Engineer: The target is a helix-turn-helix domain containing protein from Rhodanobacteraceae, possibly just one domain of it.

Its sequence is: MNAKKNKALNQTLTAPAASPGGVNVPSSNLDAFSERMRQLVKAVGSVAEIARKCGFPESTVKNWADGGADPSRERCVLLARGTGASVLWLVTGEGPMWAADIAQAASPEQSQGLRRDDLTMALQLAAEALEGKSLPPPKHAELVTLIYELLEEGLPEAKVLRFARAAGS

The starting minibinder, 81 residues long, is: SEEREERMLFLKRIIKLLRKYPDEPELVEVLGRMLERRKERSSEGNAEFYEYIRREMERYQDGDIEELVRRLEEVLEELAQ

This is the structural model for those sequences.
Amino acid sequence: MNAKKNKALNQTLTAPAASPGGVNVPSSNLDAFSERMRQLVKAVGSVAEIARKCGFPESTVKNWADGGADPSRERCVLLARGTGASVLWLVTGEGPMWAADIAQAASPEQSQGLRRDDLTMALQLAAEALEGKSLPPPKHAELVTLIYELLEEGLPEAKVLRFARAAGS
Amino acid sequence: SEEREERMLFLKRIIKLLRKYPDEPELVEVLGRMLERRKERSSEGNAEFYEYIRREMERYQDGDIEELVRRLEEVLEELAQ
């Protein structure tokens, strides 16, 4: 339960009293995790459903979604197991939201500068953008490379697909 | 050469993107960062090409996207010779 009062106490009349280490400075990445938690709530259906599936009190799940705290590493694992979400996605925001989609990405060899999940996704998006057409290998490779690079920049898959369709036409 | 064909293909795709989405400021920003990464990862010749394109995009960043596209088409035509 994060009361609105904390925001109201930092009135607009002056900058919030916060400075490094100030009253309204949450731990780093709380907003990033809470956004992913809200996406998970939307995808699963409700806070209550996540709580039921994972064995947490509803108030605990709501607190994570509202940005009050991050779950421990162990609780992230329990969230992933109960919902089917990827632990990597929950903790870092990287990779697909669902663990089942990781399995199709094959065993990653973490090499410098090449991310296997983005490459797998780029191949999938290229196939979707081409809609069954084939390209000569150099043109196909360039399209896949472009998609990979757009994914590296952090664009959402839907937007990358839009751009891939335009670039590949 | 293979480098010339690669550059032409890259330009053709970039021009298509900019024509399709001229009102997407995020696109120009993303392409600029992508070009910087390509420069860092490329041989000296291609790196110079990607840096040149990056600077052209920067020149027209707050300007008219149609002018940027026209400029890129001139570069593409130059490569085709």
């Amino acid at each position: 339960m994060n009361a609105k009062k904390n925001k109201a106490l930092n009135q607009t009349l002056t900058a919030p009293a916060a400075s490094p280490g100030g009253v309204n400075v949450p731990s780093s990445n709380l907003d990033a995790f809470s956004e992913r938690m809200r996406q998970l709530v939307k995808a699963v259906g409700s806070v209550a459903e996540i709580a039921r599936k994972c064995g947490f009190p509803e108030s605990t799940v709501k607190n994570w979604a509202d940005g009050g705290a991050d779950p421990s590493r162990e609780r992230c694992v329990l969230l992933a197991r109960g919902t089917g979400a990827s632990v990597l996605w929950l903790v870092t925001g990287e990779g697909p939201m669902w663990a089942a989609d990781i399995a199709q990405a094959a065993s990653p060899e973490q090499s410098q500068g090449l991310r296997r999940d983005d490459l797998t996704m780029a191949l999938q998006l290229a196939a979707e953008a081409l809609e069954g057409k084939s390209l000569p290998p150099p043109k196909h490779a360039e399209l896949v490379t472009l998609i990979y690079e757009l994914l590296e920049e952090g664009l959402p898959e839907a937007k990358v697909l839009r751009f891939a369709r335009a670039a590949g036409s | 050469s293979e480098e010339r064909e690669e550059r032409m293909l890259f330009l053709k795709r970039i021009i298509k993107l900019l024509r399709k989405y001229p009102d997407e400021p995020e696109l120009v920003e993303v392409l600029g960062r992508m070009l910087e990464r390509r420069k860092e990862r490329s041989s000296e010749g291609n790196a110079e090409f990607y840096e040149y394109i990056r600077r052209e995009m920067e020149r027209y960043q707050d300007g008219d996207i149609e002018e940027l596209v026209r400029r890129l088409e001139e570069v593409l035509e130059e490569l085709a010779q």

Where do they meet?

Analyst: At a mostly helical site near the target's C-terminus, where L143, L146, L155 and F163 lie among acidic E142, E149, E152 and E153 and basic K139, K159 and R162. The binder faces it with its first two helices and the loop between them. All structures and outcomes here are computed, with no experiment behind them.

Engineer: Is the binder replacement E24D beneficial, detrimental or neutral?

Analyst: Beneficial, by prediction. In the binder's loop, E24 forms a salt bridge with target R162. Aspartate keeps the negative charge on a side chain one carbon shorter and pairs with target K159 instead, while binder R13 gains packing against target A167. The shorter acid may fit this basic patch better. This mutant becomes the parent sequence, on which further replacements build.

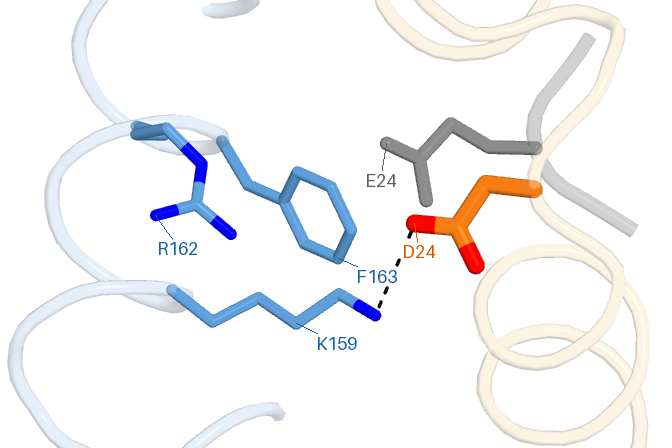
E24D near target K159, R162 and F163, with the old side chain gray, the new one orange and target residues blue. Dashes in these pictures mark polar contacts in a single prediction; the discussion ignores those that don't recur across predictions.

Engineer: With D24R, would the binder hold the target more firmly?

Analyst: No, far less firmly in the prediction. The loop gives up the acid that pairs with target K159, and no reliable bound arrangement emerges. A positive charge beside target K159 and R162 is probably repelled, so D24 stays.

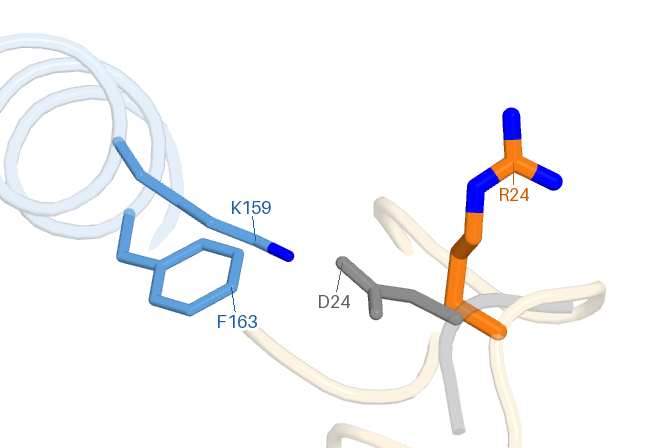
D24R laid onto the parent sequence's pose, with target K159 and F163.

Engineer: Would you keep the M34F mutant or drop it?

Analyst: Drop it; predicted binding suffers badly. M34, in the binder's second helix, rests against target L146 and E149. With phenylalanine, the binder cannot be placed with confidence. The rigid ring may be too bulky for a space that flexible methionine can adapt to.

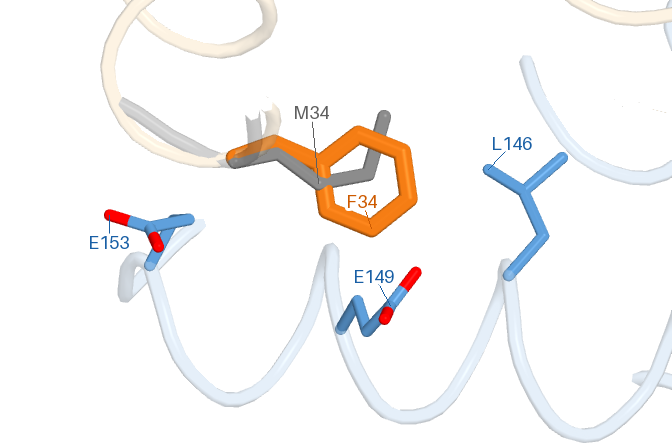
M34F laid onto the parent sequence's pose, with target L146, E149 and E153.

Engineer: After L27D, does the binder attach better?

Analyst: No, it is expected to attach much less well. L27, in the second helix, lies against target F163. Aspartate still touches that ring and forms a salt bridge with target K159, but binder E26 loses its contacts with target K159 and L155, and binder V30 loses target E153. One bridge merely displaces another, and a charge against an aromatic face is probably costly.

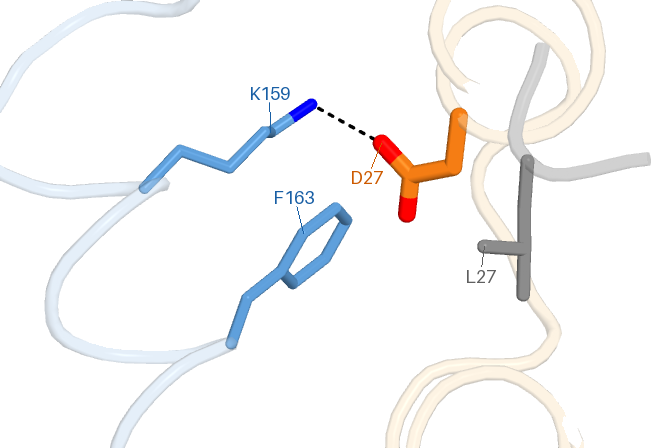
L27D with target K159 and F163.

Engineer: Does K16F reduce binding?

Analyst: Yes, it sharply reduces predicted binding. K16, in the first helix, touches target A167 and hydrogen-bonds to the backbone of target S169. Phenylalanine has no side-chain donor for that bond and leans on target A166 instead. Binder Y21 and R33 gain contacts with the target, apparently too little to make up for the lysine.

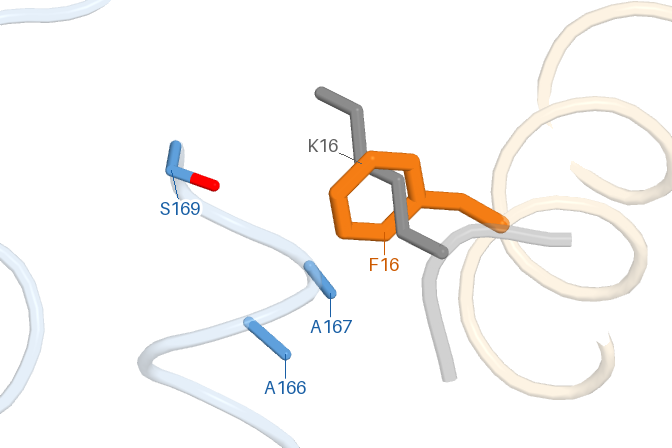
K16F with target A166, A167 and S169.

Engineer: Rate R38N: helps, hurts or neutral?

Analyst: It hurts modelled binding greatly. In the parent sequence, R38 of the second helix lies along target E149 and forms a salt bridge with it. Short, neutral asparagine offers only a hydrogen bond there, and the binder shifts. New contacts, including a bridge from binder R41 to target E149, do not rescue it.

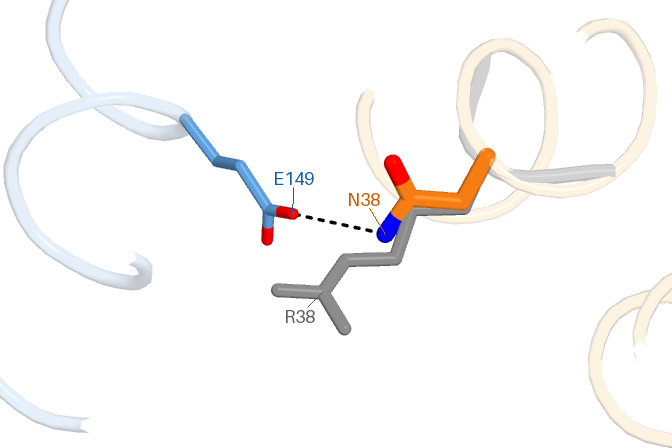
R38N with target E149, the old binder laid onto the new pose.

Engineer: Which label fits R38Q: beneficial, detrimental or neutral?

Analyst: Detrimental, and strongly so in the prediction. Glutamine reaches farther than asparagine but cannot reproduce arginine's salt bridge with target E149 either. There is no trustworthy pose to inspect, though the result suggests that a longer polar side chain is not enough without the charge.

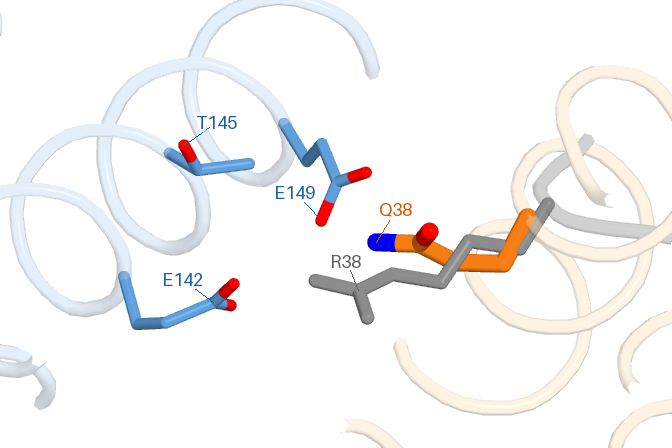
R38Q laid onto the parent sequence's pose, with target E142, T145 and E149.

Engineer: Would E26K give a firmer hold?

Analyst: No, the computed hold is weaker. E26, early in the second helix, sits against target L155 and pairs with target K159. Lysine keeps neither interaction and only grazes K159, as one might expect of two positive charges.

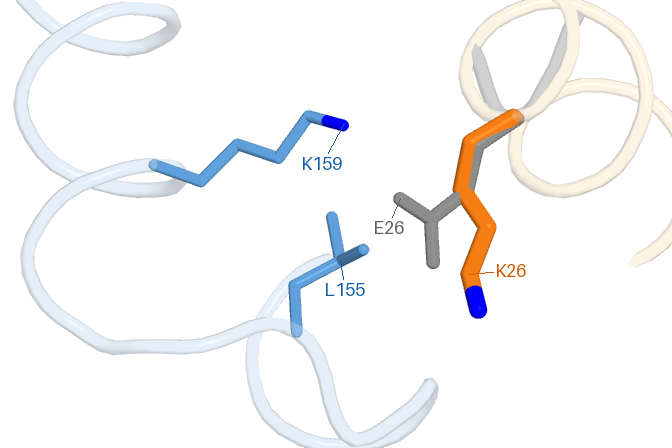
E26K with target L155 and K159, the old binder laid onto the new pose.

Engineer: And E26M: keep it or drop it?

Analyst: Drop it; predicted binding suffers. Methionine preserves the packing on target L155 and also lies against target K159, but it cannot form the salt bridge. Together with E26K, this suggests that the negative charge matters here beyond simply filling the space.

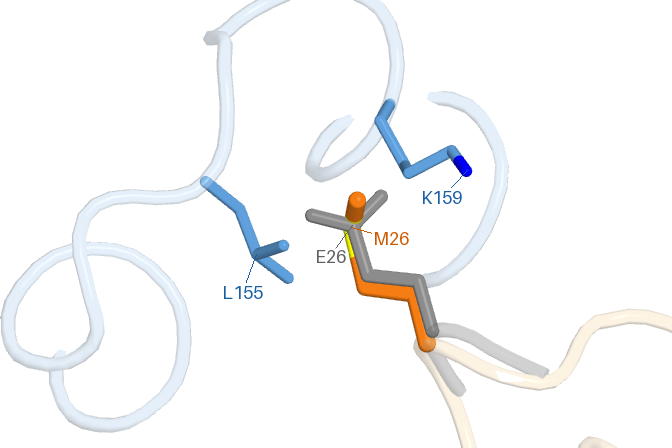
E26M with target L155 and K159.

Engineer: Does the M34E mutant attach better than the parent sequence?

Analyst: No, it is predicted to attach far less well. Where methionine nestles against target L146 and E149, glutamate yields no dependable pose. It would put an acid beside both a hydrophobic side chain and another acid, which plausibly explains the loss.

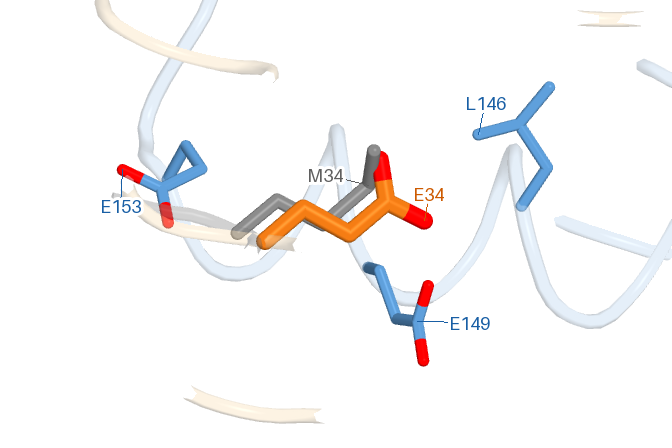
M34E with target L146, E149 and E153.

Engineer: Does R33Y weaken binding?

Analyst: Yes, modelled binding falls steeply. R33, in the second helix, forms a salt bridge with target E153. Tyrosine instead meets target L155, P156 and K159, with the binder docked differently. The lost charge pair may help position this helix, and the new packing appears a poor substitute.

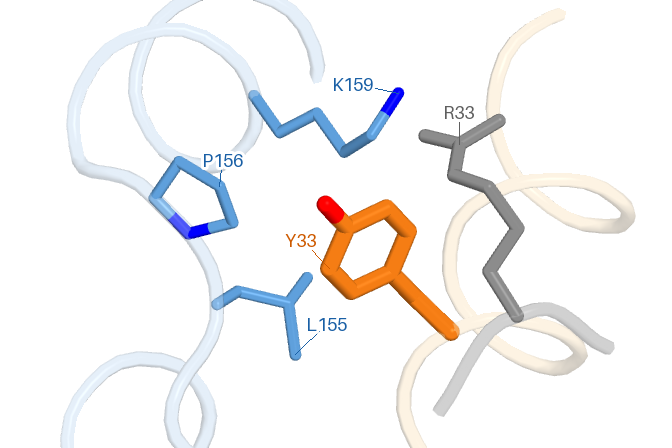
R33Y with target L155, P156 and K159, the old binder laid onto the new pose.

Engineer: Does R38I help, hurt or make no difference?

Analyst: It hurts, by a large predicted margin. Isoleucine hardly reaches target E149, the arginine's partner. Binder R37 and R41 both take up bridges to E149, and R37 lets go of target E152. Three uncharged replacements all do much worse at position 38, which points to a need for a long, positive side chain that neighbouring arginines cannot meet.

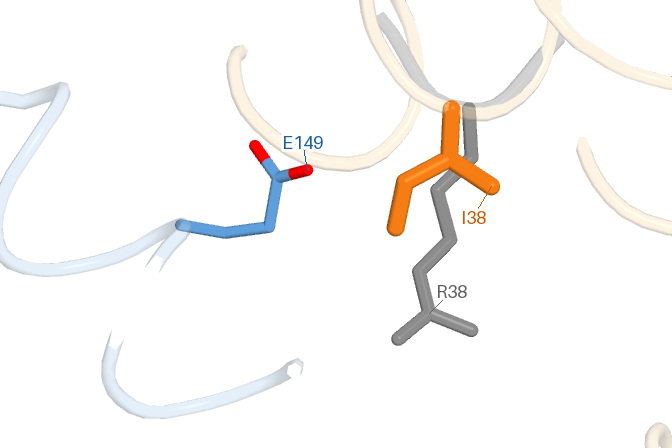
R38I with target E149, the old binder laid onto the new pose.

Engineer: Would you call M34I beneficial, detrimental or neutral?

Analyst: Beneficial for predicted binding. Isoleucine keeps methionine's contact with target E149 and trades target L146 for L150, while binder R33 adds packing against target E153. Given the phenylalanine and glutamate results, the position seems to suit a moderately sized aliphatic side chain. M34I joins E24D in the parent sequence.

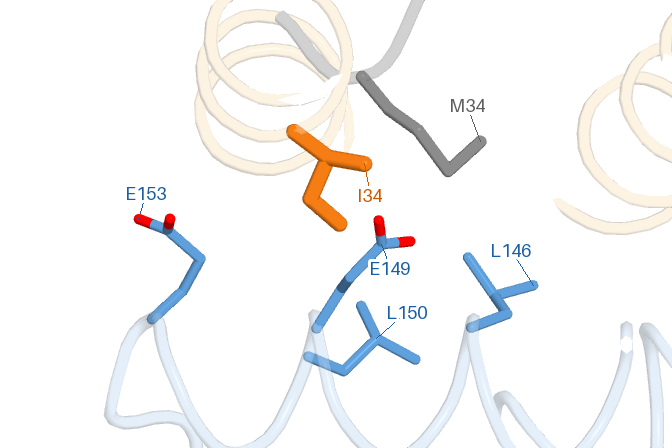
M34I with target L146, E149, L150 and E153.

Engineer: Would the binder hold on more firmly with R13M?

Analyst: Yes, more firmly, by prediction. R13, in the first helix, hydrogen-bonds to the backbone of target K139 and A167 and lies against target L143, L146 and A167. Methionine gives up those bonds, keeps the packing and adds target E142, while binder L9 gains target P138. A nonpolar chain probably sits among these leucines more easily than a charged one, which must shed water. R13M is carried forward.

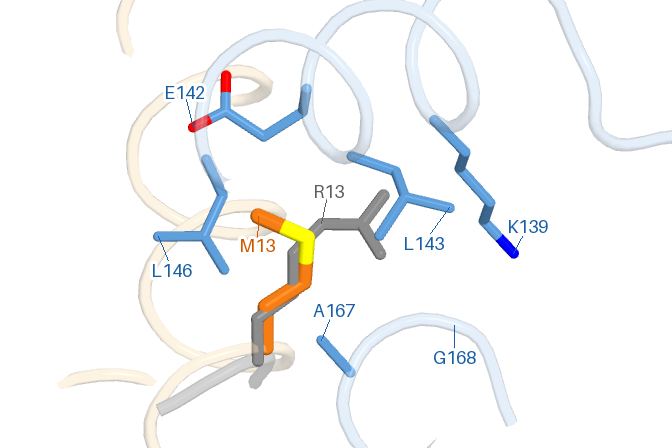
R13M with target K139, E142, L143, L146, A167 and G168.

Engineer: Is R37E one to keep or drop?

Analyst: Either way; predicted binding hardly shifts. R37, in the second helix, bridges to target E152 and E153, whereas glutamate puts a like charge near E153. Binder R41 also switches from target E152 to E149. These contacts do not explain why the reversal costs so little. The parent sequence retains R37.

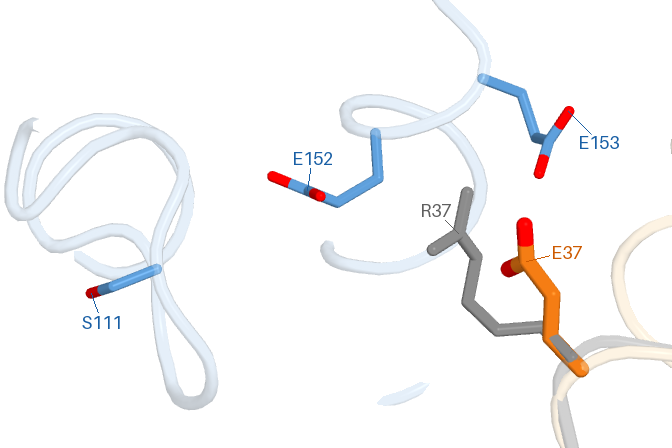
R37E with target S111, E152 and E153.

Engineer: Which design comes out best overall?

Analyst: The one carrying E24D, M34I and R13M. Its predicted binding is far better than the starting design's, and its interface is modelled with confidence.

Its sequence is: SEEREERMLFLKMIIKLLRKYPDDPELVEVLGRILERRKERSSEGNAEFYEYIRREMERYQDGDIEELVRRLEEVLEELAQ

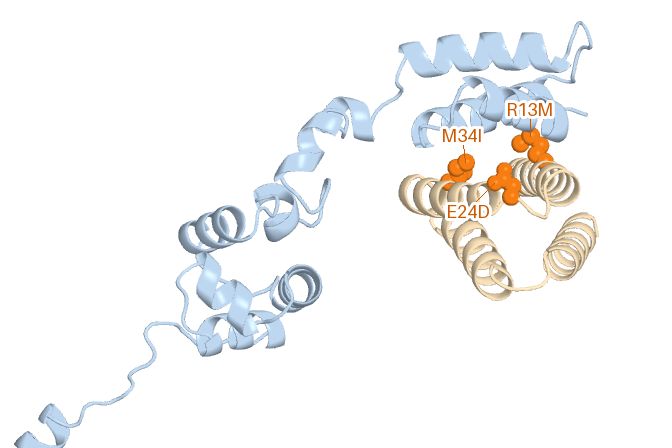
The whole final complex, with the target pale blue, the binder pale orange and the side chains that differ from the start as orange spheres.

Engineer: So what does this target want from a binder?

Analyst: The predictions favor aliphatic side chains over the target's hydrophobic surface: binder M13 against target L143 and L146, binder I34 against target L150, and binder L27 against target F163. Binder L9, L17, Y21 and V30 add packing, though no mutant tests them.

Around that surface, they favor matched charges. Binder positions 24 and 26 do best with acids facing target K159, with aspartate preferred at 24. Binder R33 and R38 pair with target E153 and E149, and binder K16 supplies a hydrogen bond to the target's backbone at S169. Not every salt bridge counts equally, since binder position 37 tolerates charge reversal.

On the binder, the predictions argue against positive charge at 24 or 26, acids at 27 or 34, aromatic rings at 16, 33 or 34, and uncharged replacements at 26 or 38.